# Fitting a nanobody to a DUF2188 domain

An aspartate stands out on a helix of the target, a DUF2188 domain-containing protein from Kribbella. It offers a negative charge beside a largely hydrophobic surface built from that helix and the neighboring strands.

Target sequence: MADPVELTVVQVRDGDRWRGVAVIDGRNYPDRASFDQAVMDAFDTLAELRIPSQLATRDVTATEPPSQLPAWYDYRKTLAPKGAGETE

Starting nanobody: EVQLVESGGGVVQPGGSLRLSCAASGSISNVFFVAWYRQAPGKQRELVALILGEDYAPSADSVKGRFTISRVNAKDTVYLQMNSLRPEDTALYYCYMKLEEGPSNTDYWGQGTLVTVSS

The predicted pose of the binder on its target:
């Protein structure tokens, strides 16, 4: 069984809102390990700068168009999580 | 293969300014992550500033308000504007890039450019 392909939006705290700042799309990576490393690198470098951040992850299909960040976000509408989960 | 070339280092007096440049040789597109690190003698390398995604460009608390990372429209060159320089900013400054695309995602480091802040 092939590993699931995922897309992760990196979000940072911006005042009282969460702002999406990067899309890490698993379709652009040759394997799951390299995708996981990219997600970890983004999260770890934000943590090194002491920037509160979170990840919003979902499955993505090969036929879906490339994801884009909008010019601004309603941070209260996050990406649908893979499976059941709660955000703060 | 991509090579990063830093420039703009030098000797400057306290309170002065420098702008470091990091140019990528070869064709790059989809740069996921760009950073400037520095390493002072006897200290561990530390992250100074970062561009993540398109426009998010935070900097470390130690340099906040003084250093600004930026990228031009062509996305081949990344800058670090360093203002109000202090002796403790003396270090070897390294550019780092991680590319998102291709048969392997690889990390690229520059060789470093020396910044010396002294009177």
């Amino acid at each position: 069984m092939a590993d699931p392909v995922e897309l992760t939006v990196v979000q940072v705290r911006d005042g009282d809102r969460w702002r999406g700042v990067a899309v890490i799309d698993g379709r652009n990576y040759p394997d799951r390990a390299s995708f996981d490393q990219a997600v970890m690198d983004a999260f770890d470098t934000l943590a090194e700068l002491r920037i509160p951040s979170q990840l919003a992850t979902r499955d993505v299909t090969a036929t879906e168009p490339p994801s884009q960040l909008p010019a601004w976000y309603d941070y209260r509408k996050t990406l649908a999580p893979k499976g059941a989960g709660e955000t703060e | 293969e991509v090579q990063l070339v830093e420039s703009g280092g030098g000797v400057v007096q306290p309170g002065g300014s420098l702008r470091l440049s990091c140019a990528a040789s070869g064709s790059i597109s989809n740069v996921f992550f760009v950073a400037w690190y520095r390493q002072a003698p006897g200290k561990q390398r530390e992250l100074v500033a970062l561009i993540l995604g398109e426009d998010y460009a935070p900097s470390a608390d130690s340099v906040k308000g003084r250093f600004t990372i930026s990228r031009v429209n062509a996305k081949d060159t990344v800058y670090l504007q360093m203002n109000s320089l202090r002796p403790e900013d003396t270090a070897l400054y390294y550019c780092y890039m991680k590319l998102e695309e291709g048969p392997s995602n690889t990390d690229y480091w520059g060789q470093g450019t020396l910044v010396t802040v002294s009177s």

Numbering runs sequentially along each chain and follows no antibody scheme. All structures and binding outcomes here are computed, and none has been checked by experiment.

The aspartate is target D41, which forms a salt bridge with binder K98 and lies near the like-charged binder D107. The nanobody's CDR1 sets F32 and F33 against the helix, while its CDR2 covers helix and strands with L50, L52, Y56 and P58, helped by framework L47. Its CDR3 reaches target Y29. This design is our first lead, and each mutant is made from and compared with the current lead.

## CDR2 and the hydrophobic face

L52V with S104E, applied to this binder, yields a far looser predicted complex. In the current lead, CDR2's L52 rests against target V21, A22 and L46, whereas CDR3's S104 only grazes target P30. The mutant has no reliable pose. Valine may be too short to span strand and helix, though the new charge could also matter.

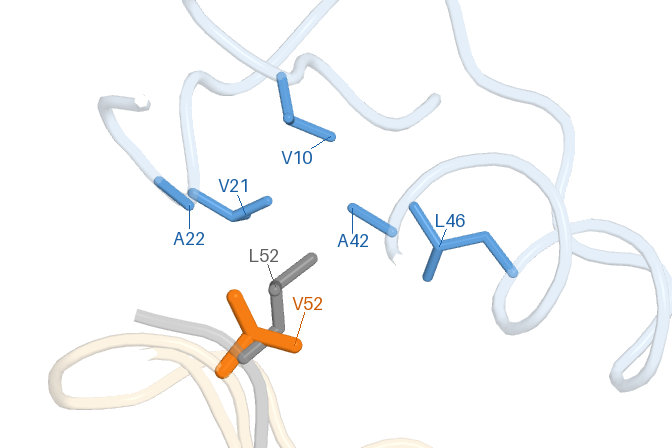
L52V laid onto the lead's pose near target V21, A22 and L46, with the old side chain gray, the new one orange and target residues blue. Dashes in these pictures mark polar contacts in a single prediction; some don't hold up in repeat predictions, and the text doesn't count them.

The Y56F, K98R mutant shows poorer predicted binding. F56 keeps the tyrosine's contacts with target V12, V21, L46 and I51. R98 preserves the salt bridge but loses lysine's packing against target A38 and D41, and binder L47 loses a backbone hydrogen bond to target E48. Conserving charge may not be enough to conserve fit.

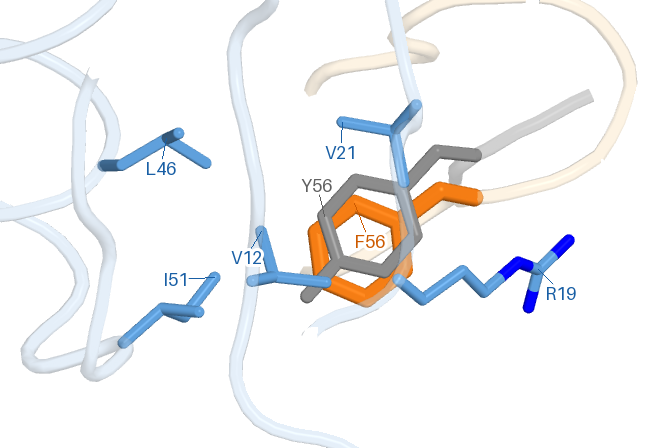
Y56F among target V12, V21, L46 and I51.

G53N with Y56G is worth a look, because it is predicted to impair binding severely. Glycine at 56 removes the ring covering the hydrophobic patch, while asparagine adds bulk where binder G53 skims target V21 and A22. No dependable pose emerges, so both a cavity and crowding remain possible explanations.

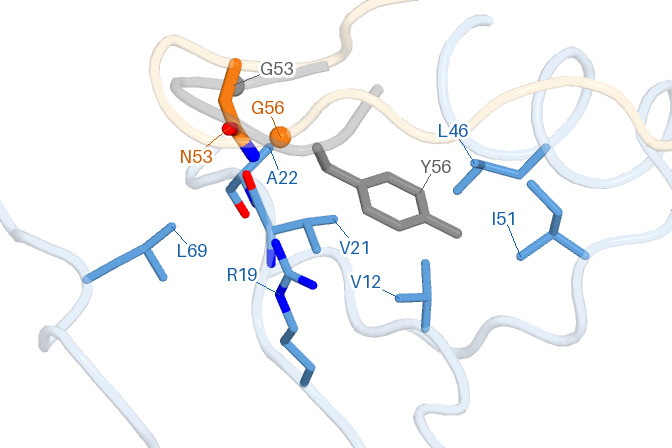
Y56G and G53N laid onto the lead's pose near target V12, V21, A22, L46 and I51.

Applying F33I and Y56W gives a looser binder in the model. F33 originally lies against target T45. Isoleucine trims that side chain, and tryptophan enlarges the ring facing target V21 and L46. The larger ring may fit poorly, but the mutant's placement is too uncertain to tell.

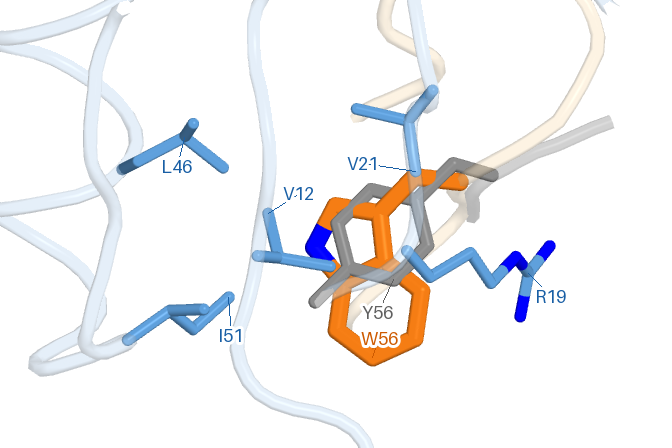
Y56W laid onto the lead's pose beside target V12, V21, L46 and I51.

The P58N, S104G mutant shows weaker computed binding. Proline touches target L49 and I51, but asparagine keeps only I51, and binder Y56 loses target L46. Glycine gives up serine's faint contact with target P30. A polar residue at 58 plausibly loosens the hydrophobic packing, although a more flexible CDR3 could contribute.

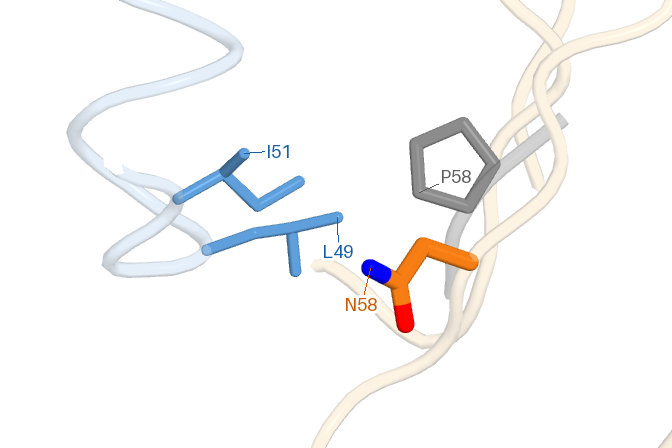
P58N beside target L49 and I51.

F33Y with G53S deserves attention, because it sharply reduces predicted binding. Each mutation adds a hydroxyl, on the ring beside target T45 and at the glycine near target V21 and A22. Burying a hydroxyl without a partner is costly, but with no trustworthy pose that explanation is conjecture.

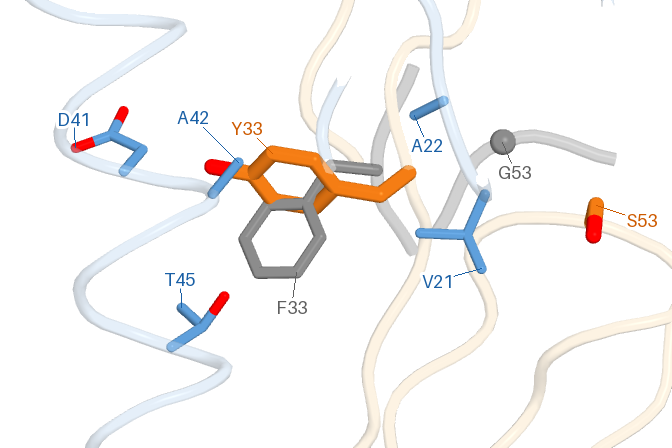
F33Y and G53S laid onto the lead's pose near target V21, A22, A42 and T45.

Y56F and S59G together yield a much looser modelled complex. Binder S59 only brushes target L49, and phenylalanine retains the ring that meets the hydrophobic patch, yet the mutant cannot be placed reliably. The contacts do not explain this. Glycine may let CDR2 lose its shape.

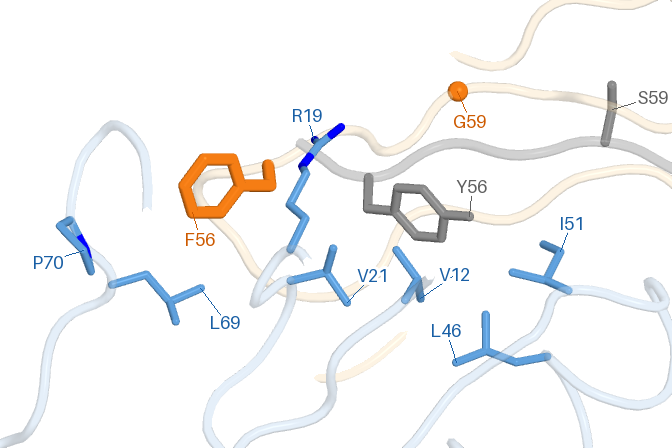
Y56F and S59G laid onto the lead's pose near target V12, V21, L46 and I51.

The L52R, S59L mutant shows far poorer predicted binding. Arginine brings a long, charged side chain to leucine's nonpolar seat among target V21, A22 and L46, while position 59 gains bulk near target L49. Charge burial is a likely penalty, though there is no settled pose to confirm it. The starting design remains the current lead.

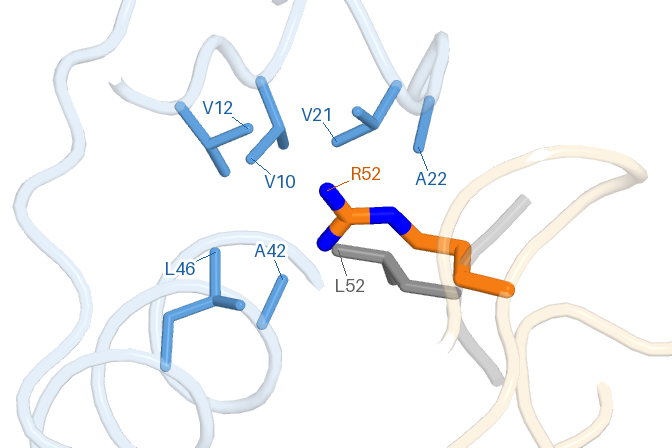
L52R laid onto the lead's pose among target V21, A22, A42 and L46.

## CDR1, CDR3 and the surface around target Y29

F32L with E101S is worth examining, because it greatly improves predicted binding. L32 keeps the contact with target I24 and trades target A42 for A38. S101 settles against target N28, which glutamate hardly reached. Nearby, binder F33 picks up target A42, and binder E100 gains a backbone hydrogen bond to target Y29. The smaller side chains may let both loops seat more closely. The pair is carried forward in the current lead.

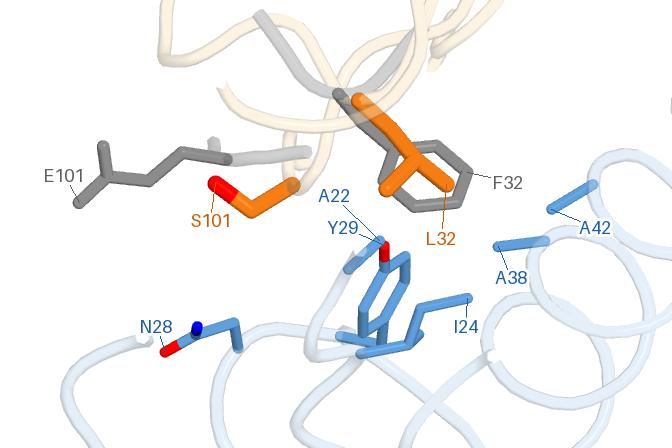
F32L and E101S with target I24, N28, Y29, A38 and A42.

L32N and G102I, applied to this new lead, yield far weaker predicted binding. Where leucine nestles against target I24 and A38, asparagine merely skims target V23, I24 and Y29. I102 grazes target P30 but loses glycine's light touch on N28, and binder E100 loses its hydrogen bond. Position 32 probably needs a nonpolar side chain, and isoleucine may also restrict CDR3.

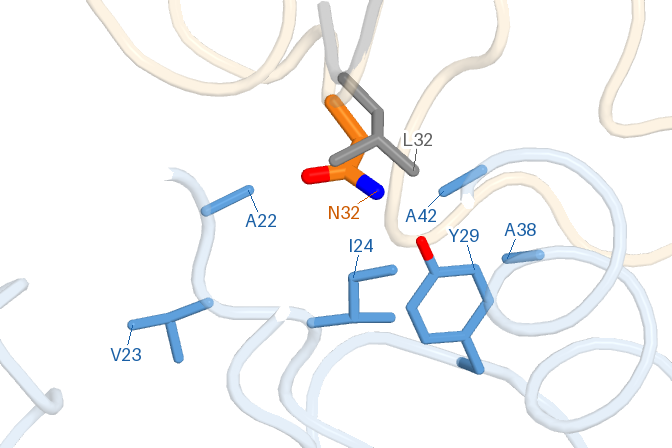
L32N near target V23, I24, Y29 and A38.

The L50W, E100L mutant shows much poorer computed binding. L50 lies along target T45, L46 and L49, whereas tryptophan meets target I51 instead. L100 exchanges the hydrogen bond to target Y29 for contact with I24. The whole pose shifts, taking binder L32 off target I24, which suggests that the added hydrophobic bulk does not fit the original arrangement.

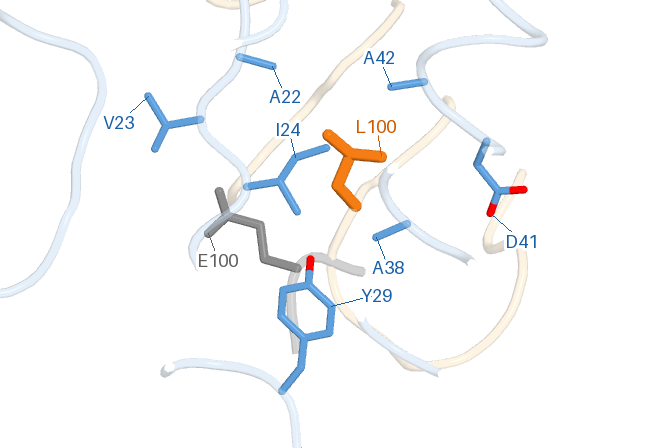
E100L near target V23, I24 and Y29.

F33I with E100N merits a look, because it improves predicted binding. I33 keeps target D41 and T45, while target A42 passes to binder L52. N100 hydrogen-bonds to target Y29 and the backbone of target V23, and binder G102 gains a backbone-to-backbone hydrogen bond with target N28. An amide, able to donate and accept, may suit this strand edge, but neither mutation is tested alone. Both join the current lead.

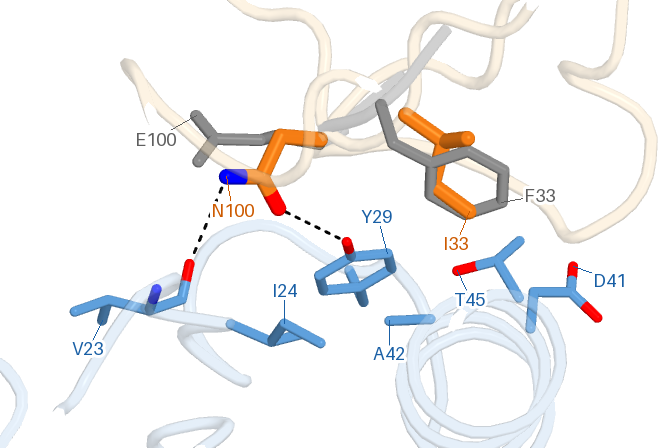
F33I and E100N with target V23, Y29, D41, A42 and T45.

## The hydrophobic patch and the interface rim

Introducing L50N and Y56E yields a far looser binder in the prediction. L50 covers target T45 and L49, and Y56 covers target V12, V21, L46 and I51. No convincing pose survives their replacement. An amide and a carboxylate would probably shed water here with little compensation from such a nonpolar surface.

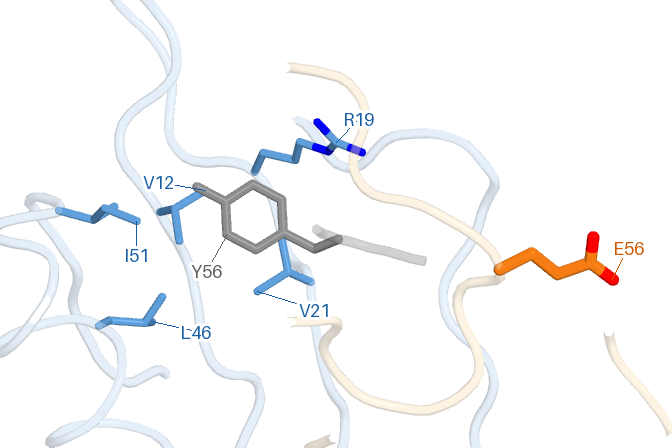
Y56E laid onto the lead's pose among target V12, V21, L46 and I51.

The Y56F, P58A mutant shows essentially unchanged predicted binding. F56 meets the same target residues as tyrosine, suggesting that the hydroxyl is dispensable in this setting. Alanine only brushes proline's partners, target L49 and I51, while binder L52 gains target V10. The earlier losses involving Y56F may therefore owe more to its companion mutations. The current lead stays.

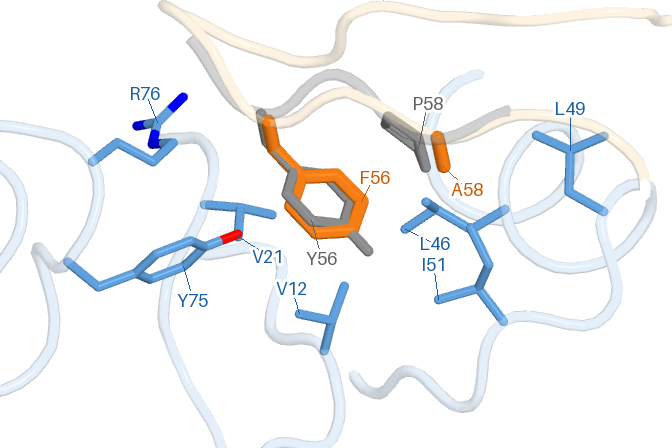
Y56F and P58A with target V12, V21, L46, L49 and I51.

S101E with P103G is instructive, because it hardly moves predicted binding. Glutamate swaps serine's contact with target N28 for a backbone hydrogen bond to target Y29. Position 103 stays marginal near target P30, and binder I33 loses target T45. Tolerance of the restored glutamate hints that F32L mattered more in the earlier pair, without isolating it. Neither mutation is kept.

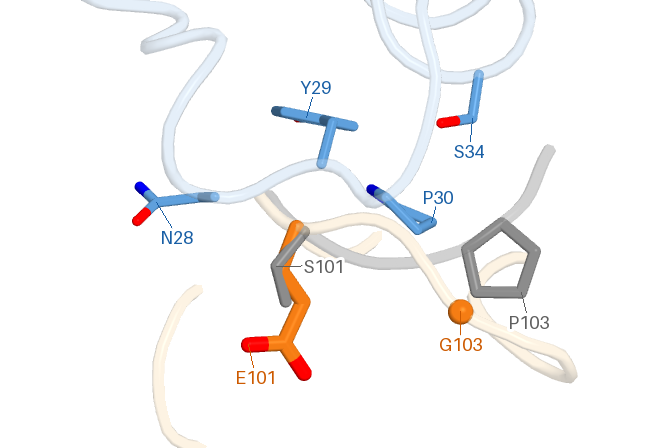
S101E and P103G beside target N28, Y29, P30 and S34.

N100E and P103V yield a binder predicted to match the current lead. Glutamate lies against target Y29 and makes a backbone hydrogen bond to it, but the bonds to target V23 and N28 disappear. Valine loses proline's faint contacts with target P30 and S34. Those hydrogen bonds thus seem replaceable, a caution against crediting N100 alone for the earlier gain. The lead is unchanged.

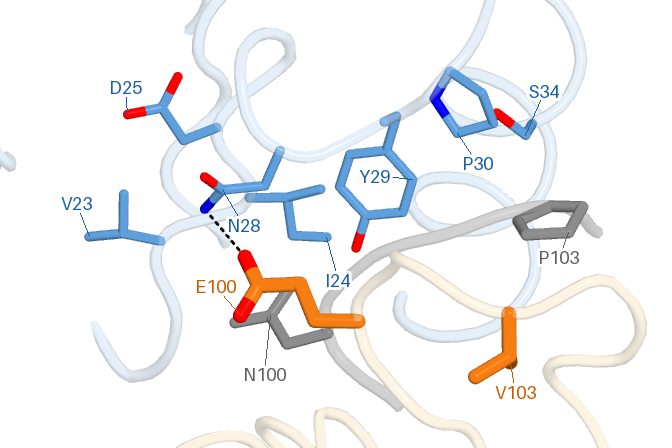
N100E and P103V near target V23, N28, Y29, P30 and S34.

The I33V, P58L mutant shows far poorer predicted binding. The pose shifts, with V33 meeting target L49 in place of D41 and T45, and L58 holding no steady contact where proline touched target L49 and I51. Binder L32 also leaves target I24 and A38 for a spot farther along the helix. Shrinking one side chain while enlarging another may upset the alignment, and the pair is not retained.

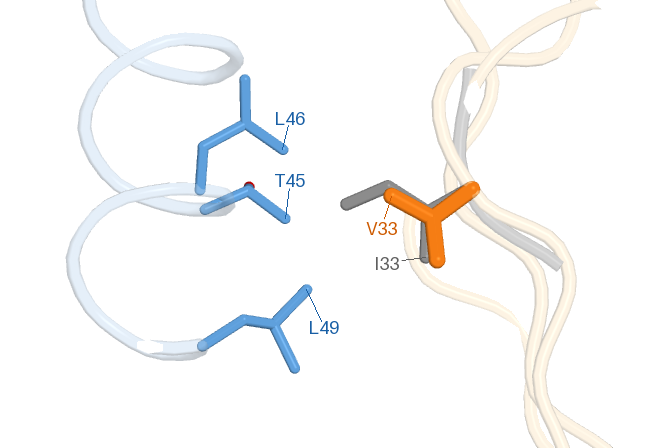
I33V near target T45, L46 and L49, with the old binder laid onto the new pose.

## The whole interface

The best design carries F32L, F33I, E100N and E101S. It has a confidently modelled interface and is predicted to bind far better than the start.

Final sequence: EVQLVESGGGVVQPGGSLRLSCAASGSISNVLIVAWYRQAPGKQRELVALILGEDYAPSADSVKGRFTISRVNAKDTVYLQMNSLRPEDTALYYCYMKLNSGPSNTDYWGQGTLVTVSS

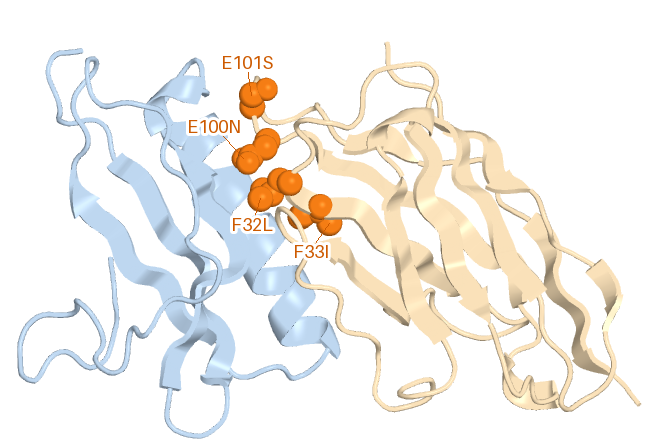
The final complex, with the target pale blue, the binder pale orange and side chains that differ from the start as orange spheres.

The predictions favor a closely fitted hydrophobic center. On the binder, that means leucines at 47, 50 and 52, a tyrosine or phenylalanine ring at 56, and a compact residue such as proline or alanine at 58. In CDR1 they favor medium aliphatic side chains, L32 and I33, with K98 nearby to pair with target D41. Along target V23, N28 and Y29, they favor polar residues at binder 100 and 101, accept more than one hydrogen-bond arrangement, and tolerate change at binder 103.

Because the mutations come in pairs, the warnings are inferences. The predictions favor keeping polar or charged replacements away from binder 32, 50, 52 and 56, avoiding tryptophan at 50 and 56, and leaving the small G53, S59 and G102 in place.